# Tuning a nanobody against a Lactobacillales relaxase domain

The target, from a relaxase/mobilization nuclease domain-containing protein of Lactobacillales: PTWKDQIRQAVDHTMQNPLIRDFQAFQADLKQQAVKVWERGKHLTYQLLGTNYKSRGTKLGLDYEKETIFNELASRQTQARINQQPVRTINATIDPAQSNPGRTPKLPGHSDSTASHS

The starting nanobody, numbered sequentially along its chain: QVQLQESGGGLVQAGGSLRLSCAASGSFLRFYRTGWYRQAPGKEREQVAGILTSGTTAYADSVKGRFTISRDNDTVYLQMNSLKPEDTAVYYCAARERPAGSSYSSYDYWGQGTQVTVSS

This is the structural model for those sequences.
Amino acid sequence: PTWKDQIRQAVDHTMQNPLIRDFQAFQADLKQQAVKVWERGKHLTYQLLGTNYKSRGTKLGLDYEKETIFNELASRQTQARINQQPVRTINATIDPAQSNPGRTPKLPGHSDSTASHS
Amino acid sequence: QVQLQESGGGLVQAGGSLRLSCAASGSFLRFYRTGWYRQAPGKEREQVAGILTSGTTAYADSVKGRFTISRDNDTVYLQMNSLKPEDTAVYYCAARERPAGSSYSSYDYWGQGTQVTVSS
């Protein structure tokens, strides 16, 4: 496999772990696979550690671009907040969270108005 | 063994629409991600759209706003609107299987392709 394929495989492996729910966790798991990733403007850049081989996500493919990764991680974080609401309280019915809406406190950081609602 | 089969290609005038379908033998639930690629004559194959099992989608800039990928249990679709002659290509459905257990390896599966021709 090419060095780009090695990066793709590492990212695919990381993203198959549903506990990877924010960018810090994404970076840490990739580092365990000898891949460094960082933000640069609108892009992510990936590098095989110990080499000069690096690539923007756009050169690796759509699934590796910043927008795709961040949208997926944000979706996972939203689902994790829903699942951390008391399951016993919610699990009395199988409904997709239409009853609203007690809101959890927002995480610190970027303004993530817990979009709460639903 | 998984087999992918595309359908829905054909000839259409510029500005028109087509909807491609990709059926899998077996459940798409085993796939981490699926997507659509295209290859025009003399060009390298490029990914135009992808969808993860979570439903997260991604699109090439050249098709954003015009193409929509979607899926149900057994089929992945590509709705192609506002077609341009530059969209003429063979379109391929592809999927990457979720690794079993602790295995790192995954496999790519590809369909045989369906021709889309957009006339001016």

The site is a largely acidic, helical surface. The nanobody's CDR1 and CDR3 loops meet target Asp12 and Gln16, with binder Arg33 forming salt bridges to Asp12 and Asp63. CDR2 lies against target Thr68 and Glu72, while framework residues Gln47 and Lys64 reach target Leu62 and Glu67, respectively.

All structures and binding effects here are computed predictions, not measurements. Each candidate mutates the baseline, meaning the best design so far, and is compared with it.

## Tyr32Phe

Q: Binder Tyr32, in CDR1, rests against target Asp12 and Gln16. I need a binder at least as good as the baseline. Does Tyr32Phe clear that bar?

A: Yes, it roughly matches it in predicted binding. Phe32 lies against target Asp12 and Met15, suggesting that the hydroxyl is dispensable. A tie leaves the baseline unchanged.

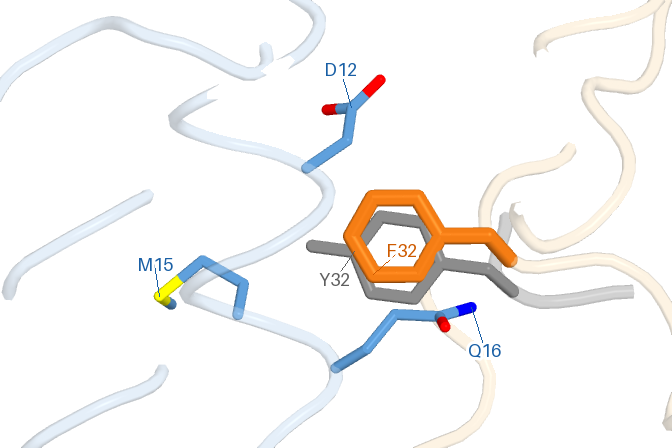
Tyr32Phe beside target Asp12, Met15 and Gln16, with the old side chain gray, the new one orange and target residues blue. The close-ups each come from a single predicted structure, whose polar contacts are dashed; the discussion ignores those that don't recur across predictions.

## Thr56Tyr + Arg96Glu

Q: Binder Thr56, in CDR2, hydrogen-bonds to target Glu72, and Arg96, in CDR3, forms a salt bridge with target Asp12. Should Thr56Tyr + Arg96Glu be avoided?

A: Yes, predicted binding drops sharply, and the candidate cannot be placed reliably. Tyrosine may crowd Glu72, or glutamate may repel Asp12; the pairing leaves both possibilities open.

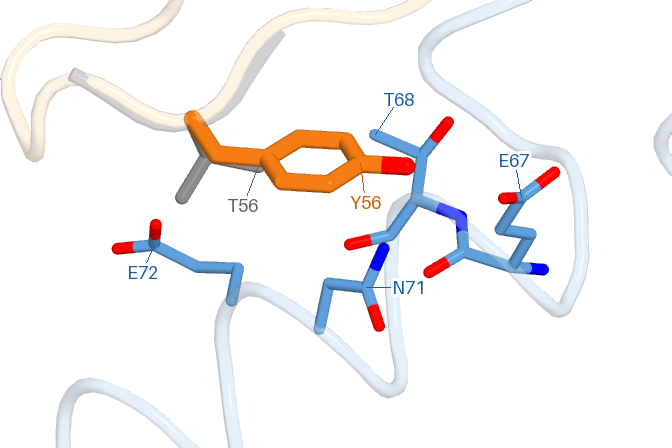
Thr56Tyr laid onto the earlier pose, with target Glu67, Thr68, Asn71 and Glu72.

## Ser54Asn + Tyr104Pro

Q: Binder Ser54, in CDR2, hydrogen-bonds to target Glu72, while Tyr104, in CDR3, has no lasting contact. Does Ser54Asn + Tyr104Pro improve binding?

A: No, it is a large predicted regression, with no dependable binding arrangement. Asparagine could misplace the hydrogen bond, and proline could distort CDR3.

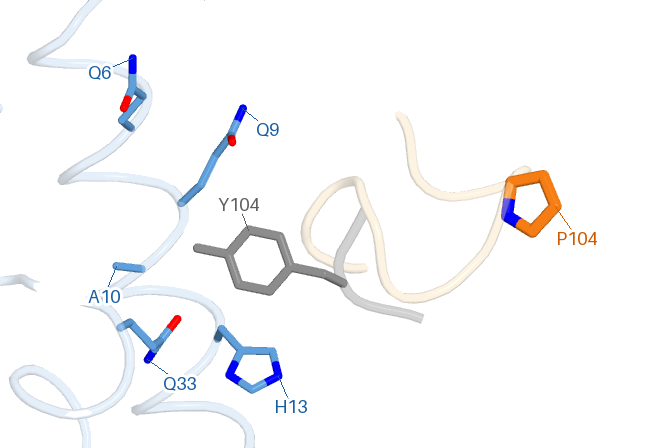
Tyr104Pro laid onto the earlier pose, with target Gln6, Gln9, Ala10, His13 and Gln33.

## Ala58Asn + Ser106Gly

Q: Binder Ala58, in CDR2, sits against target Thr68, and Ser106, in CDR3, makes no steady contact. Would Ala58Asn + Ser106Gly be a gain or a loss?

A: A large predicted gain, and both mutations enter the baseline. The nanobody shifts, and Asn58 nestles against target Leu62, hydrogen-bonding to its backbone and to Asp63 and Thr68. An amide can both donate and accept hydrogen bonds, which plausibly suits this polar patch. Gly106 makes no lasting contact but may contribute through loop flexibility.

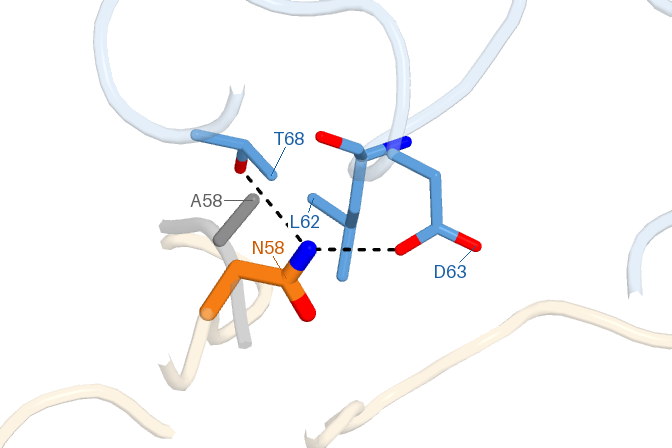
Ala58Asn with target Leu62, Asp63 and Thr68.

## Ser105Asn

Q: Binder Ser105, in CDR3, has no regular partner on the target. Does Ser105Asn at least equal the baseline?

A: Yes, predicted binding is about level, so the baseline stays. Asn105 finds no partner either. The pose moves and binder Arg96 settles against target Asp12, without evident benefit.

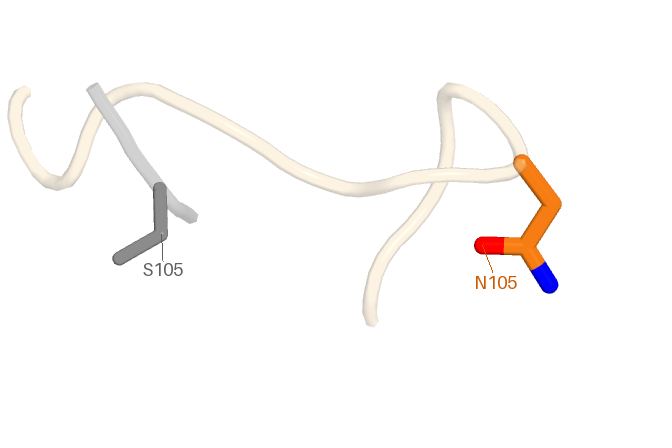
Ser105Asn, with the old binder laid onto the new pose and no target residue close enough to draw.

## Tyr32His + Tyr104Phe

Q: In the baseline, binder Tyr32 now contacts target Met15 and Gln16, and Tyr104 contacts His13. Should Tyr32His + Tyr104Phe be avoided?

A: Not necessarily; the pair is predicted to be neutral, and the baseline stands. In a shifted pose, His32 keeps target Gln16 and Phe104 meets Gln9. Both replacements retain a flat ring, and neither position seems to require tyrosine itself.

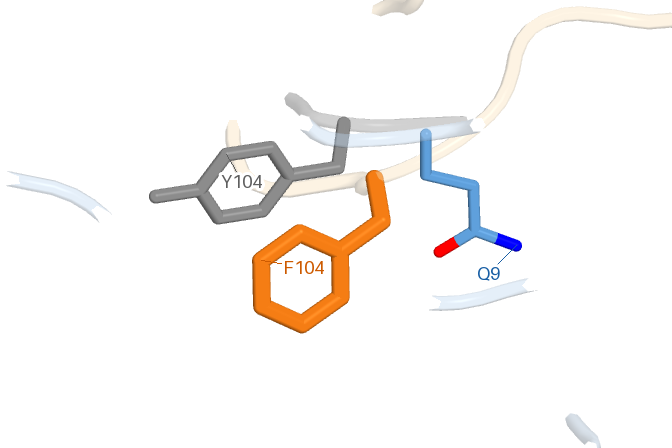
Tyr104Phe with target Gln9, the old binder laid onto the new pose.

## Leu52Asn + Arg98Tyr

Q: Binder Leu52, in CDR2, leans on target Glu72, while Arg98, in CDR3, has no stable contact. Is Leu52Asn + Arg98Tyr an improvement?

A: No, predicted binding regresses badly, and the placement becomes uncertain. The cause could be lost nonpolar packing at 52, a lost positive charge near an acidic surface, or both.

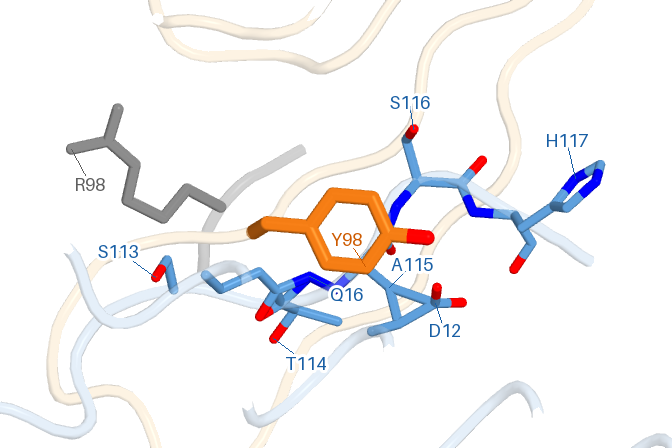
Arg98Tyr laid onto the earlier pose, with target Asp12, Gln16 and Ser113 through His117.

## Arg96His

Q: Binder Arg96 no longer holds its starting salt bridge, or any steady contact, in the baseline. Would Arg96His be a gain or a loss?

A: Neither one, by prediction, so it is not adopted. His96 also lacks a partner, and the shifted pose loses the salt bridge from binder Lys64 to target Glu67. Arginine appears unnecessary at 96 in this baseline.

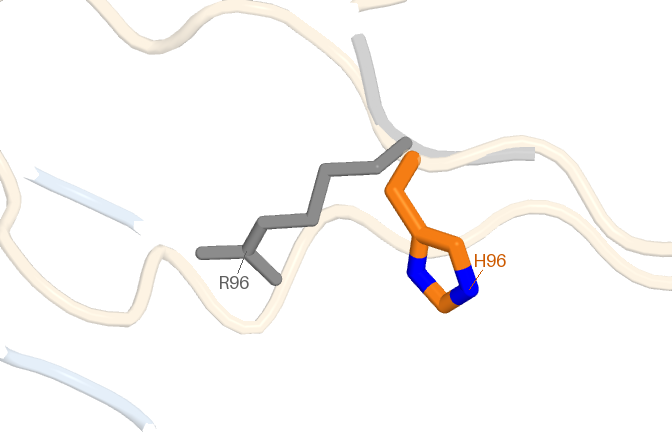
Arg96His, with the old binder laid onto the new pose and no target residue close enough to draw.

## Asn58Asp + Ser102Asp

Q: Binder Asn58 hydrogen-bonds to target Leu62, Asp63 and Thr68, while Ser102, in CDR3, has no consistent contact. Does Asn58Asp + Ser102Asp hold up against the baseline?

A: No, it falls far short in predicted binding, with no trustworthy pose. Aspartate at 58 gives up the amide's hydrogen-bond donor and brings negative charge toward target Asp63. That is a likely cause, though Asp102 may share the blame.

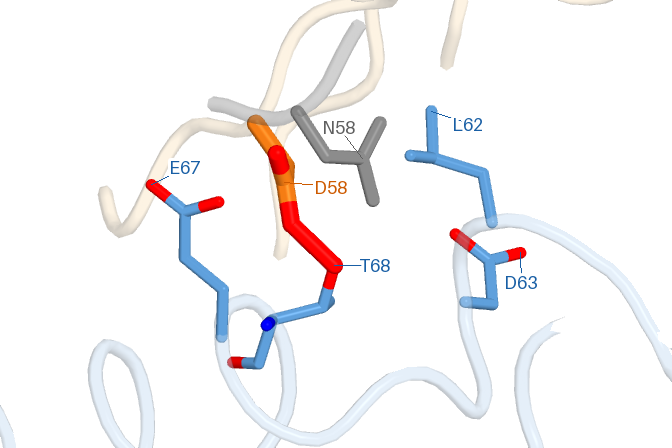
Asn58Asp with target Leu62, Asp63, Glu67 and Thr68.

## Arg96Ser

Q: Binder Arg96 remains without a steady partner. Should Arg96Ser be avoided?

A: No, it boosts predicted binding and joins the baseline. Ser96 makes no lasting contact, and as the pose shifts, binder Arg33 loses its packing against target Asp63. The contacts do not explain the gain. Since histidine was neutral, a small, uncharged side chain may simply give CDR3 room to settle.

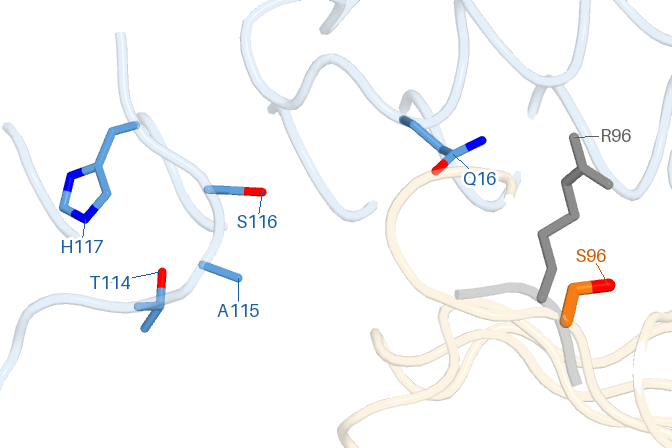
Arg96Ser with target Gln16 and Thr114 through His117.

## Ala100Val + Tyr107Phe

Q: In CDR3, binder Ala100 grazes target Gln16, and Tyr107 hydrogen-bonds to target Asp63. Does Ala100Val + Tyr107Phe represent an improvement?

A: No, it is a steep predicted regression. The nanobody moves, leaving Val100 brushing target His13 and Phe107 only skimming Asp63. Phenylalanine lacks the hydroxyl for that hydrogen bond, which probably matters, although valine's bulk could also hurt.

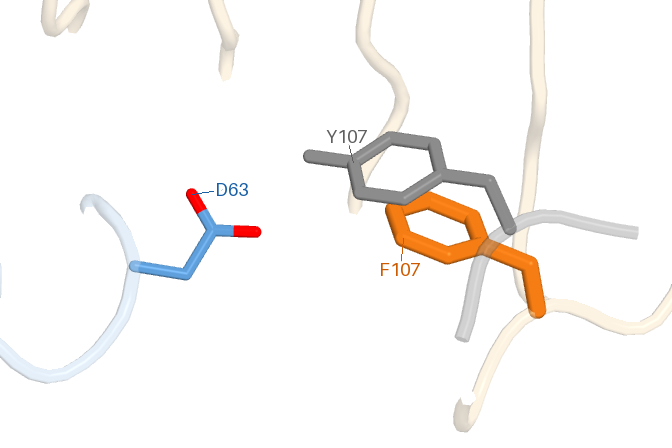
Tyr107Phe with target Asp63.

## Tyr104Glu + Ser105Lys

Q: Binder Tyr104 now lightly touches target Gln9, while Ser105 lies against Arg8 and Gln9 and hydrogen-bonds to Asp12. Would Tyr104Glu + Ser105Lys be a gain or a loss?

A: Neither; predicted binding is about the same, and the baseline is kept. In the altered pose, Glu104 has no steady contact and Lys105 just grazes target Arg8 and Tyr64. Binder Gln47 gains a hydrogen bond to the backbone of target Leu62, perhaps offsetting the losses.

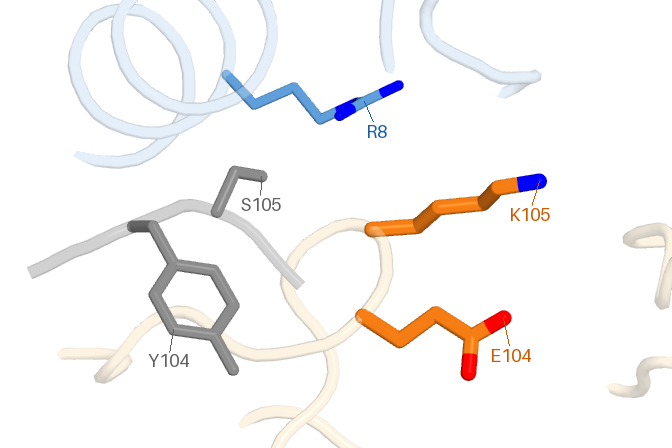
Tyr104Glu + Ser105Lys with target Arg8, the old binder laid onto the new pose.

## Ser54Pro + Thr56Asn

Q: Binder Ser54 and Thr56 both hydrogen-bond to target Glu72, and Thr56 also presses against Asn71 and Glu72. Is Ser54Pro + Thr56Asn at least as good as the baseline?

A: No, its predicted binding falls short. Asn56 keeps a hydrogen bond to Glu72, but Pro54 loses contact, and binder Leu52 moves from Glu72 to Thr68. The looser hold on Glu72 seems to outweigh a new hydrogen bond from binder Gln47 to the backbone of target Leu62.

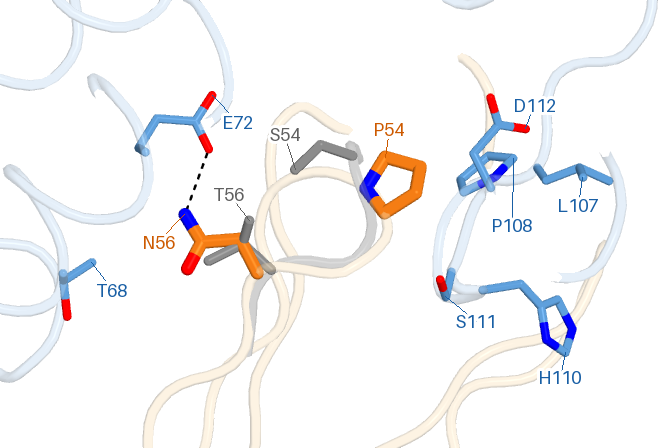
Ser54Pro + Thr56Asn, the old binder laid onto the new pose, with target residues including Thr68 and Glu72.

## Tyr32Arg

Q: Binder Tyr32 currently rests on target Gln16. Should Tyr32Arg be avoided?

A: Yes, predicted binding drops heavily. The pose changes, and Arg32 finds no stable partner despite the nearby target Asp12. Given that phenylalanine and histidine were tolerated, this position seems to prefer a ring to a long, charged chain.

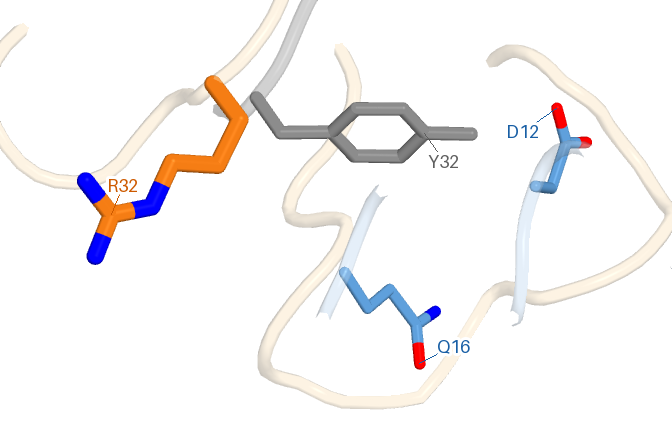
Tyr32Arg with target Asp12 and Gln16.

## Glu97Tyr + Asp108Gln

Q: Binder Glu97 and Asp108, both in CDR3, make no sustained contact with the target. Does Glu97Tyr + Asp108Gln improve binding?

A: Yes, it is a predicted improvement, and both mutations are carried forward. Neither new residue contacts the target steadily, but the pose shifts and the backbone of binder Gly106 gains a hydrogen bond to target Asp12. Removing two negative charges may ease repulsion or reshape the loop; neither mutation can be credited alone.

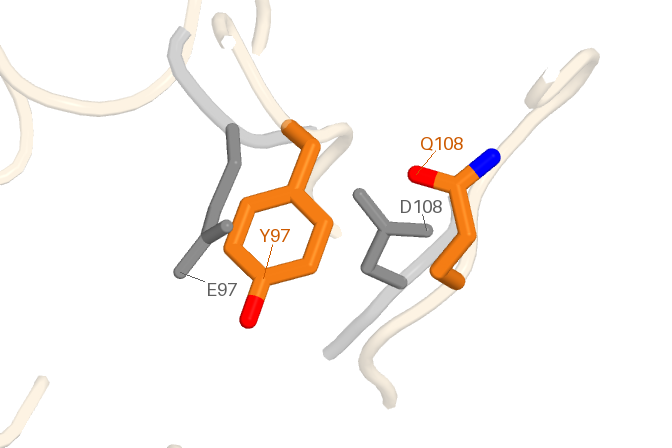
Glu97Tyr + Asp108Gln, with no target residue close enough to draw.

## Ser54Asp + Gly106Asn

Q: Binder Ser54 hydrogen-bonds to target Glu72, and the Gly106 backbone to target Asp12. Would Ser54Asp + Gly106Asn be a gain or a loss?

A: A large predicted loss, with no reliable placement on the target. Aspartate may repel Glu72, while a side chain at 106 could crowd the loop's approach to Asp12.

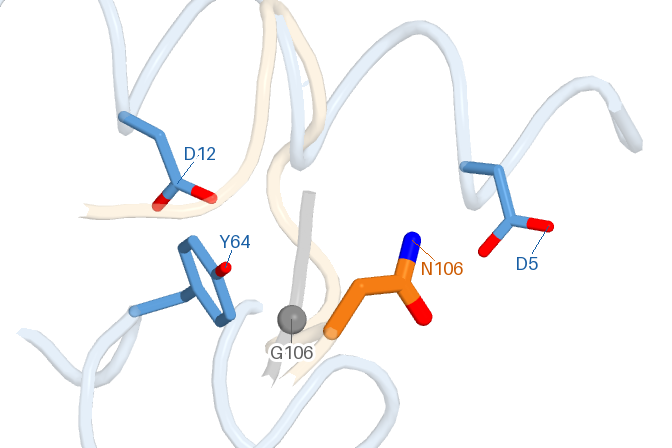
Gly106Asn laid onto the earlier pose, with target Asp5, Asp12 and Tyr64.

## The resulting design

The best design carries Ala58Asn + Arg96Ser + Glu97Tyr + Ser106Gly + Asp108Gln. It is predicted to bind far better than the start, with a confidently modelled interface.

Its sequence: QVQLQESGGGLVQAGGSLRLSCAASGSFLRFYRTGWYRQAPGKEREQVAGILTSGTTNYADSVKGRFTISRDNDTVYLQMNSLKPEDTAVYYCAASYRPAGSSYSGYQYWGQGTQVTVSS

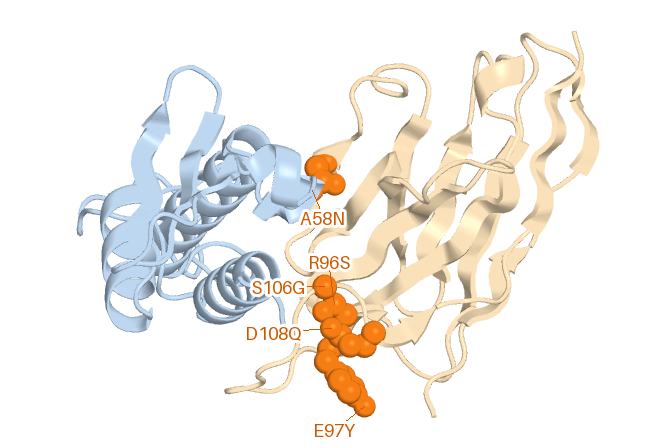
The final complex, with the target pale blue, the binder pale orange and side chains that differ from the start as orange spheres.

## What this target wants

The predictions favor a binder that answers the target's acidic residues with positive charges and hydrogen-bond donors. Binder Arg33 pairs with target Asp12 and Asp63, and Lys64 with Glu67. Asn58 supplies an amide to target Leu62, Asp63 and Thr68, and the Tyr107 hydroxyl also reaches Asp63. At target Glu72, the favored arrangement is small hydroxyl side chains at binder 54 and 56, with nonpolar Leu52 alongside.

In CDR3, the models favor serine at 96 and glycine at 106, with the backbones of binder Ser103 and Gly106 bonding to target Gln9 and Asp12, respectively. Uncharged residues at 97 and 108 are favored as a pair. Positions 104 and 105 tolerate several substitutions, and 32 accepts the rings tried.

The predictions argue against arginine at 32. More tentatively, since the evidence comes from paired mutations, they also disfavor acids at 54, 58 or 96, proline at 54 or 104, a bulky ring at 56 and removal of the Tyr107 hydroxyl.